Mutations in a minibinder designed against 2-dehydropantoate 2-reductase

The target was 2-dehydropantoate 2-reductase from Bacillales, an enzyme of pantothenate biosynthesis, and the binder was an 83-residue miniprotein.

Target sequence: MKVGIIGGGSIGLLFAYYLNKCFDTTIYTRTDRQACMIGAKGLLFEKNKKQETVQIKAESFFNWNGDEDLTVIAVKQYHLEDVLAQIREKSNRMGSFLFLQNGMGHLKQISNLSAENIYIGSVENGAYKAGDRHVCHTGEGVNRVAVYFEKDRSLIHNFIKPLSDFFPFVMEENYDEMLKKKLVVNAVINPLTAILRVPNGELLANPFYREIFRALFKEISDVLHLKDEHAYYQHLINVCQKTGKNRSSMLKDIEENRKTEVDAILGFLLEEARKENRLAPLLHNYYSLIKGIEYKEVVN

Starting binder sequence: GKKKFNFADYDEDDLASGGSANGWGVVTDPALKLRILIRRVARSRALLERAIRQGASPEDIETAALLRAYSIERLARFIRANA

Co-folded model of the target and the binder:
Amino acid sequence: MKVGIIGGGSIGLLFAYYLNKCFDTTIYTRTDRQACMIGAKGLLFEKNKKQETVQIKAESFFNWNGDEDLTVIAVKQYHLEDVLAQIREKSNRMGSFLFLQNGMGHLKQISNLSAENIYIGSVENGAYKAGDRHVCHTGEGVNRVAVYFEKDRSLIHNFIKPLSDFFPFVMEENYDEMLKKKLVVNAVINPLTAILRVPNGELLANPFYREIFRALFKEISDVLHLKDEHAYYQHLINVCQKTGKNRSSMLKDIEENRKTEVDAILGFLLEEARKENRLAPLLHNYYSLIKGIEYKEVVN
Amino acid sequence: GKKKFNFADYDEDDLASGGSANGWGVVTDPALKLRILIRRVARSRALLERAIRQGASPEDIETAALLRAYSIERLARFIRANA
Repeated sequence: MKVGIIGGGSIGLLFAYYLNKCFDTTIYTRTDRQACMIGAKGLLFEKNKKQETVQIKAESFFNWNGDEDLTVIAVKQYHLEDVLAQIREKSNRMGSFLFLQNGMGHLKQISNLSAENIYIGSVENGAYKAGDRHVCHTGEGVNRVAVYFEKDRSLIHNFIKPLSDFFPFVMEENYDEMLKKKLVVNAVINPLTAILRVPNGELLANPFYREIFRALFKEISDVLHLKDEHAYYQHLINVCQKTGKNRSSMLKDIEENRKTEVDAILGFLLEEARKENRLAPLLHNYYSLIKGIEYKEVVN
Repeated sequence: GKKKFNFADYDEDDLASGGSANGWGVVTDPALKLRILIRRVARSRALLERAIRQGASPEDIETAALLRAYSIERLARFIRANA
């Protein structure tokens, strides 16, 4: 199986390390420099303070020709439309894709994509990009995958099975519910931890933060029209507890003066609320606080 | 302290890189792709010469040399695939 990975961020590098153990893998990066450094010097993988360098094929995305059996799309939501434009230009080559973006905004963008198979993924593994060719696996979890569109069921099984011992995927029945679970978790935990500058578990340990946590969840639940609200809340609590010592990805972005995914997470929810003329004051306030922090970091 | 050599100008200006500010732009025209690849070979030479002239670190000079080798090989692969 020939596998492509588009995106040289933390998730793309993490997938490159694990998928290269089983597949003919090429990572495609935005810049020639990153591709060249990975190709010439290898990918440096770090877990539990241990390092390993592996050889992997690396190209800039300029060279992507769409000939992989499966292409993993690991770019952030704000880069996705440019990547999709290139995929659409290659539509006469029927390929298969796995989209790993946070949020749900990408579902509309891919609805008109012509492909053999389309899968939606949710990554619950923690990764940190320490350099252009250096990735740290900082939090072990599972990858979740659901079918968006499928002509050939054998592809996803041939992908998942070799990885089962060291980089497991769990098949989910419904991509919409899978993404809603992740969105609920991210939309409560990420902005609150980033604003408060605390690890995830502090949101539950501090009774005043717990009140905010619950109120924000309720507002999100109403915006998304969650059917089993209790099950979503229990899932949110379980994730927050299990990752209690972790700093969220949004907190890390703010600490390192990087653009956050707030538009893909809270921005999406605000747009859903707007479509229904629904007031979402907590979402609006937390969105504005994160945008304000981003603005100060750019201007200063 | 030694300043880190700036590689950014090598990866910029991919001739209207599909109109995308993020550098993931669409280039589908083979003639335009060829012109961009030729320009990147020329820019990689200029980058290496500048790194040497400015007294960049050995690591940065090596990176510039690797980028030149990469750009030449990529152009050669494109020519072979489209011959």

The site ran from the target helix spanning D32 to K41, across E59 to N63, to the helical surface between H79 and E89. Binder helix 3 lay along the first part, helix 2 met target F62, and a binder loop set W24 among target I6, F61, V75 and V83. All structures and effects described here were computed rather than measured. Mutations always refer to the binder, and each mutant was compared with the parent sequence, meaning the best design up to that point.

When K33G, E62L and R77E were introduced, the predicted complex was far weaker, and the parent was kept. K33 in helix 2 had lain against target F62 and hydrogen-bonded to its backbone, while E62 and R77 in helix 3 had formed salt bridges with target K41 and E59. The mutant could not be placed reliably. Removing both charge pairs, reversing one and putting glycine in a helix could all have contributed.

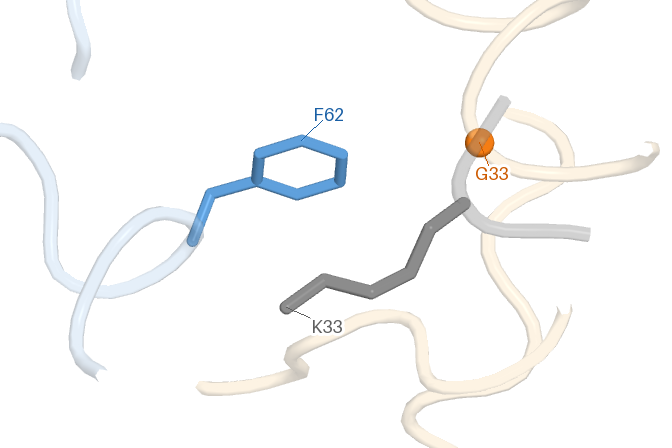
The K33G mutation near target F62, with the old side chain in gray, the new one in orange and target residues in blue. Throughout, dashed lines are the polar contacts of just the one model drawn; some don't hold up in repeat predictions, and the text doesn't count them.

The loop mutations D11E and V26S helped predicted binding, and this mutant became the parent. E11 rested on target T31, as the shorter aspartate had. V26 had lain against target A85 and Q86, whereas serine hydrogen-bonded to Q86, and binder N22 gained a hydrogen bond to target D82. A small hydroxyl may have suited this polar surface, although the two mutations were not separated.

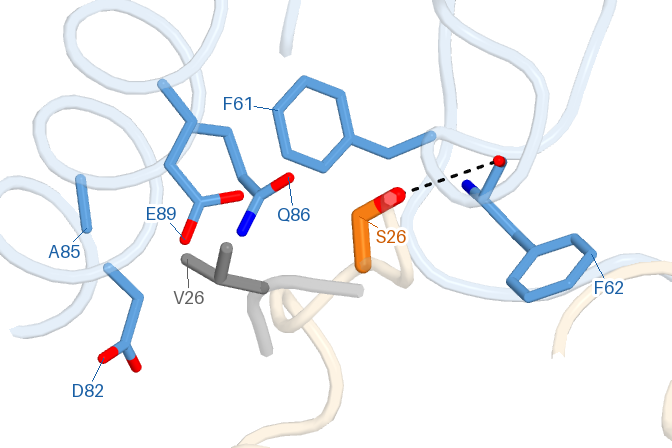
The V26S mutation with target F61, F62, A85 and Q86.

Carrying A21K, V27P, Y70W and R74K, the binder formed a stronger predicted interaction than the parent, and all four were carried forward. In helix 3, W70 gave up the tyrosine's hydrogen bonds to target E59, S60 and N63 but covered D32, A35, C36 and E59. K74 left target N63 for a salt bridge with E59. In the loop, K21 made no lasting contact, P27 kept the valine's place on target F62, and S26 turned from target Q86 toward the backbone of F61 and W64. The broader ring, new charge pair and stiffer loop were all plausible contributors.

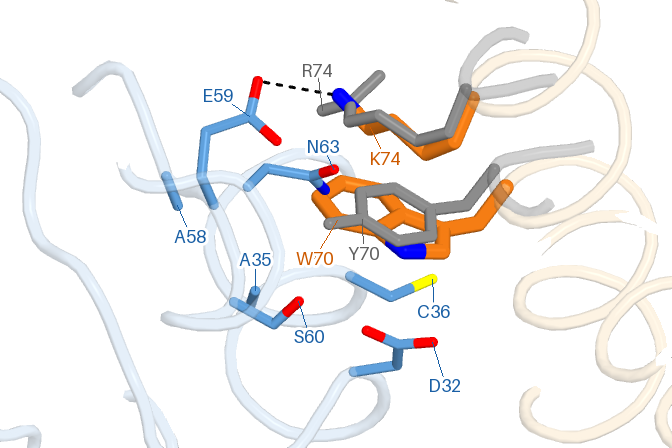
Y70W and R74K with target D32, A35, C36, E59 and N63.

The sequence containing F7H, E62L and L67R was predicted to bind far more loosely and was discarded. F7, in a loop, and L67, in helix 3, had both packed against target R33, with L67 also touching D32 and C36. The mutant had no dependable placement. Arginine at 67 would have brought a positive charge beside target R33, and leucine at 62 could not pair with target K41.

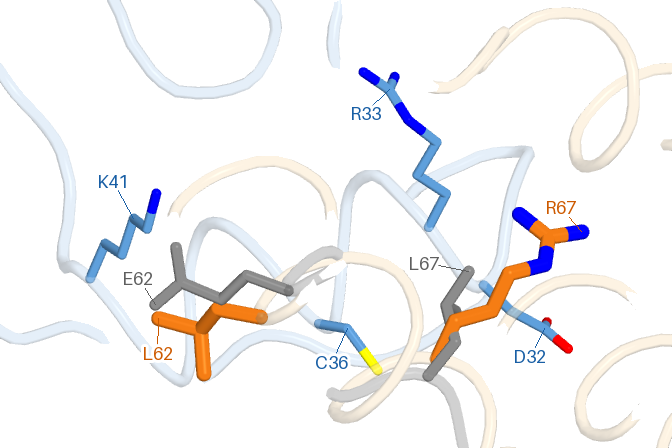
L67R and E62L with target D32, R33, C36 and K41.

The next mutant, W70F with K74Q, showed essentially no predicted change, so the parent stayed. Phenylalanine still covered target D32, A35 and C36 but no longer reached E59. Glutamine replaced the salt bridge to target E59 with a hydrogen bond to N63, and binder K33 lost its bond to the backbone of target F62. A smaller aromatic ring and a neutral polar neighbor thus seemed an adequate pair.

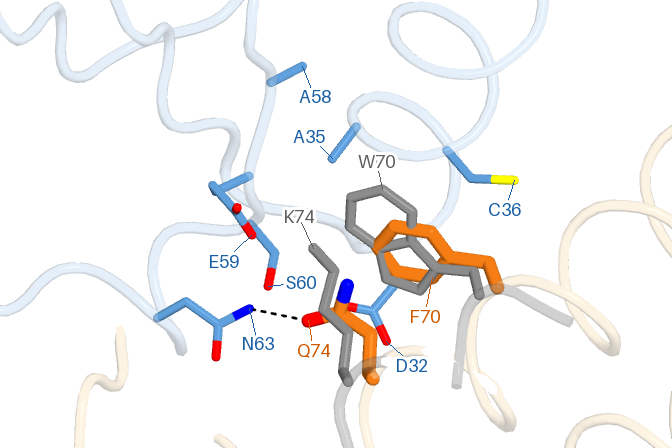
W70F and K74Q with target D32, A35, C36, E59 and N63.

Under N22A, R40A and W70H, predicted binding was worse, and none was retained. A22 bonded to target D82 through its backbone but left H79. Truncating R40 in helix 2 removed a salt bridge with target D32 and contact with F62, while histidine at 70 touched only target D32 and C36. Binder K74 switched from target E59 to D32, which apparently did not make up for the lost contacts.

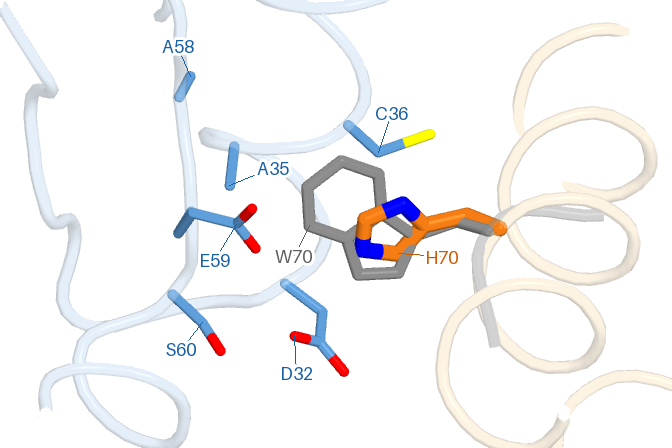
W70H with target D32, A35, C36 and E59.

When Y10L, K21A and S26V were introduced into the loops, the modelled complex was about as tight as before, and the parent was unchanged. Leucine lost the tyrosine's hydrogen bond to target D32, and A21 only grazed target R30. Valine still lay against target F61, F62 and Q86 but lacked the serine's bonds to the backbone of F61, F62 and W64. A new salt bridge from binder D9 to target R30 may have compensated, or the lost bonds may have mattered little.

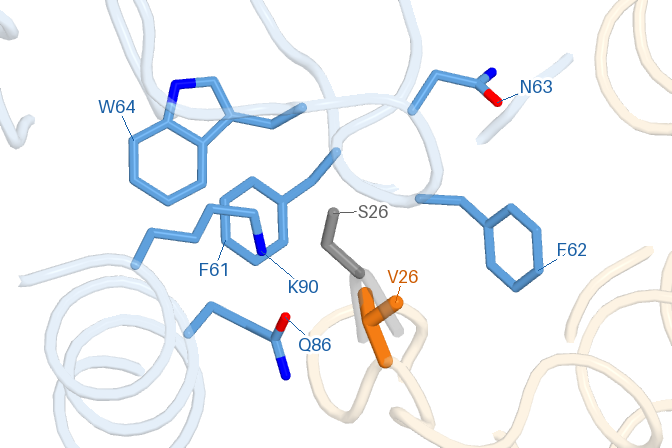
S26V with target F61, F62, W64, Q86 and K90.

The combination of Y10R, W24Y and W70R hurt predicted binding severely and was dropped. W24 had filled the pocket lined by target I6, T29, R30, F61, V75, H79 and V83, while Y10 and W70 had both rested on target D32. No reliable arrangement emerged for the mutant. Tyrosine probably filled the pocket less well, and two flexible arginines may have been poor substitutes for aromatic rings, even beside an aspartate.

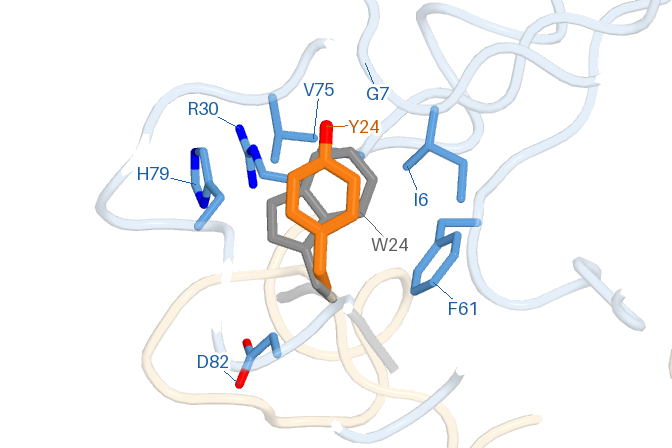
W24Y with target I6, R30, F61, V75 and H79.

Carrying G18S, K33R and A42P, the binder formed a stronger modelled interaction and became the new parent. Arginine at 33 kept both of the lysine's contacts with target F62 and added a hydrogen bond to N63, as its branched, donor-rich tip allows. Binder E11 also settled against target D32 and bonded to its backbone, despite their like charges. Positions 18 in helix 1 and 42 in helix 2 made no lasting target contact, but indirect effects from them could not be excluded.

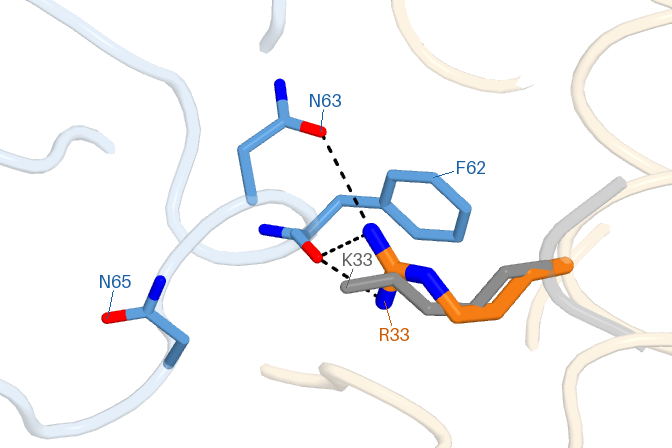
K33R with target F62 and N63.

The sequence containing F7L, Y10S and R77W was predicted to bind more loosely and was set aside. L7 still lay on target R33, but serine at 10 no longer reached D32, and tryptophan at 77 lost the salt bridge with target E59 without finding another partner. Binder E11 shifted from target D32 to pair with R33, evidently too little to offset the combined changes.

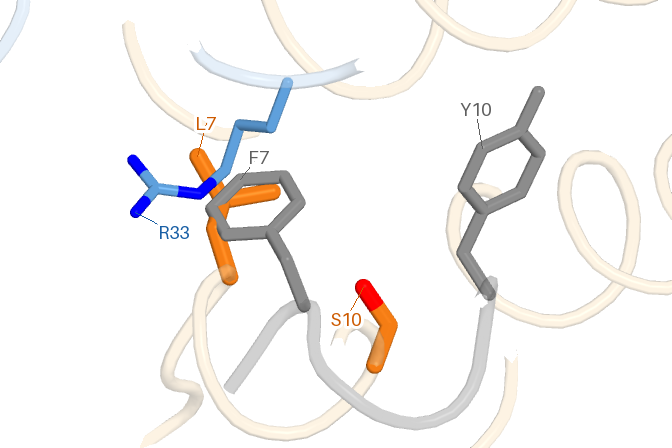
F7L and Y10S near target R33, with the old binder laid onto the new pose.

The pair S26E and L67Q gave a large predicted regression, leaving the parent in place. S26 had fitted closely against the backbone of target F61, F62 and W64, and L67 against target D32, R33 and C36. The mutant's position was uncertain. Glutamate may have been too long and too charged for the first space, and glutamine too polar for the second.

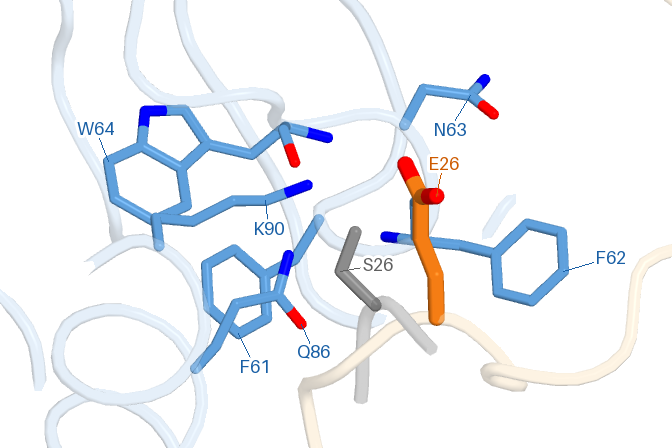
S26E with target F61, F62, W64, Q86 and K90.

Under the loop mutations N22W and T28H, predicted binding was largely unaffected, and neither was adopted. W22 lay against target H79 and D82 and hydrogen-bonded to the backbone of Y78. Histidine, however, only brushed target E89, where threonine had contacted both E89 and K90, and binder L15 and G25 lost their contacts with target F62. The gains and losses may have cancelled.

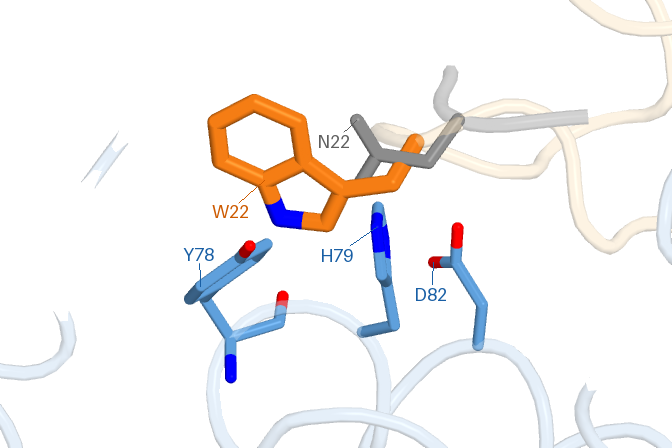
N22W with target Y78, H79 and D82.

When Y10K, G25S, R40E and L67V were introduced, the computed complex was much weaker, so the parent was retained. K10 and E40 both lost contact with target D32, which a glutamate would tend to repel. S25 lacked the glycine's backbone hydrogen bond to target F62, and the shorter V67 touched target R33 and C36 but not D32. The loss of several contacts around D32 was a likely cause.

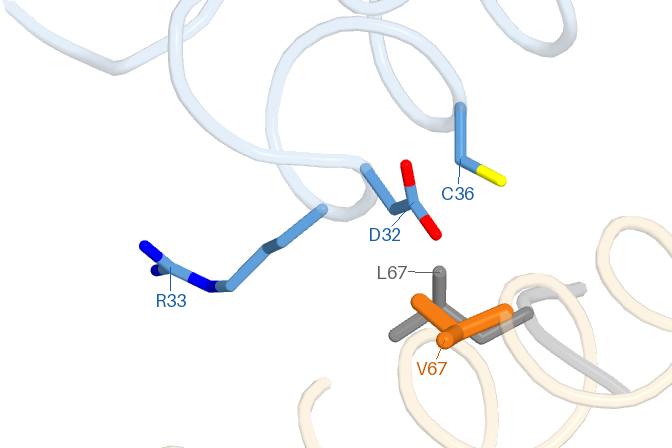
L67V with target D32, R33 and C36.

Y10F together with L66V hurt predicted binding and was not carried forward. Without the hydroxyl, F10 scarcely touched target D32, and binder W70 also lost its hydrogen bond to that residue. In helix 3, V66 contacted target C36 instead of A40. Since an earlier mutant had tolerated leucine at 10, the shorter, less helix-friendly valine was a reasonable suspect, though it was not tested alone.

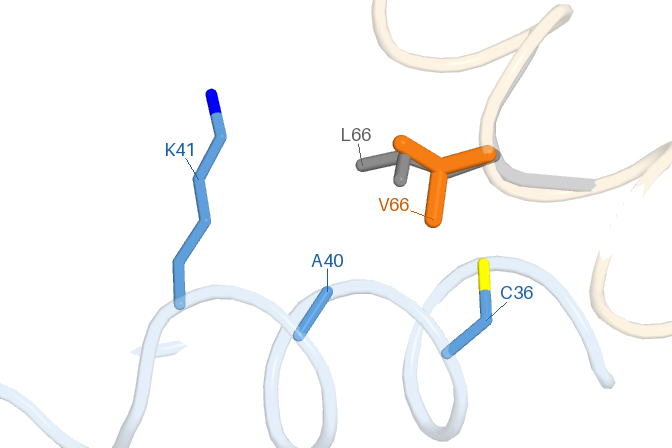
L66V with target C36, A40 and K41.

Carrying P27T and L67F, the binder formed a far weaker predicted interaction, and the parent was kept. Threonine still lay on target F62. Phenylalanine touched target D32 and C36 but not R33, while binder Y10 and E11 lost their hydrogen bonds to D32. The bulkier ring may have displaced the neighboring loop, although removing the proline could also have loosened the binder.

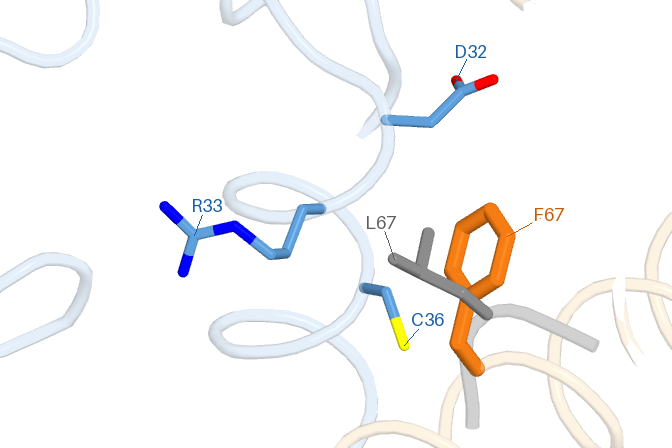
L67F with target D32, R33 and C36.

The sequence containing Y10K, S20K, I36W and W70F was predicted to bind much more loosely and was rejected. K10 left target D32, and K20, like the serine, hardly touched target D82. In helix 2, W36 lost the isoleucine's contact with target F62, and binder R33 came close to the like-charged target K90. F70 covered target D32, A35 and C36, as it had in an earlier, neutral mutant, suggesting that the other mutations accounted for much of the loss.

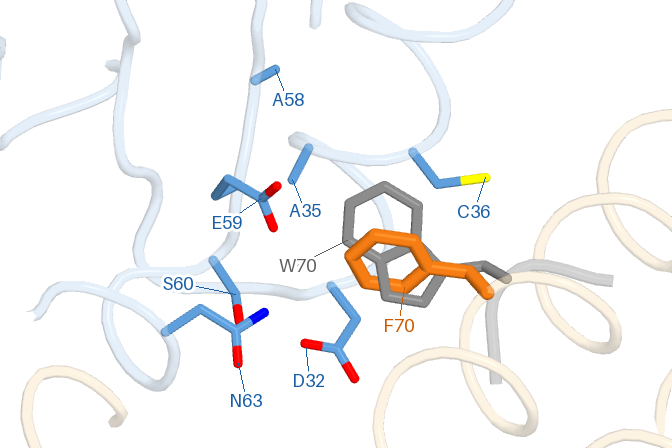
W70F with target D32, A35, C36 and E59.

The best design overall carried D11E, G18S, A21K, V26S, V27P, K33R, A42P, Y70W and R74K. Its interface was modelled with confidence, and its predicted binding was far better than that of the starting design.

Final binder sequence: GKKKFNFADYEEDDLASSGSKNGWGSPTDPALRLRILIRRVPRSRALLERAIRQGASPEDIETAALLRAWSIEKLARFIRANA

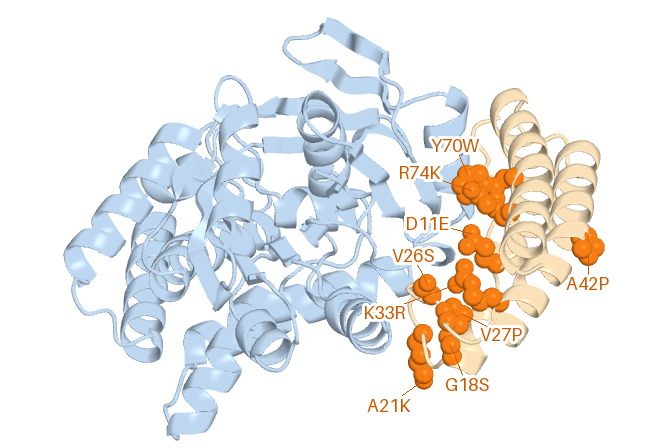
The final complex, with the target in pale blue, the binder in pale orange and side chains that differ from the start as orange spheres.

Because mutations came in groups, single-position preferences remained inferences. The predictions favored tryptophan at binder position 24 in the pocket around target F61 and V75, followed by compact residues, G25, S26 and P27, running along target F62. Valine was tolerated at 26. Binder L15, I36 and L37 supplied nonpolar cover for F62, with arginine at 33 bonding to its backbone and to N63.

On the target helix bearing D32 and C36, the predictions favored leucines at binder positions 66 and 67 and tryptophan at 70, where phenylalanine could also serve. They favored Y10 and R40 toward target D32, E62 toward target K41, and K74 and R77 toward target E59, although positions 10 and 74 allowed some substitution. They argued against combinations that removed or reversed the salt bridges at 40, 62 and 77, shrank W24, crowded the residues around target F62, or replaced L67, which was changed only in mutants predicted to be far worse.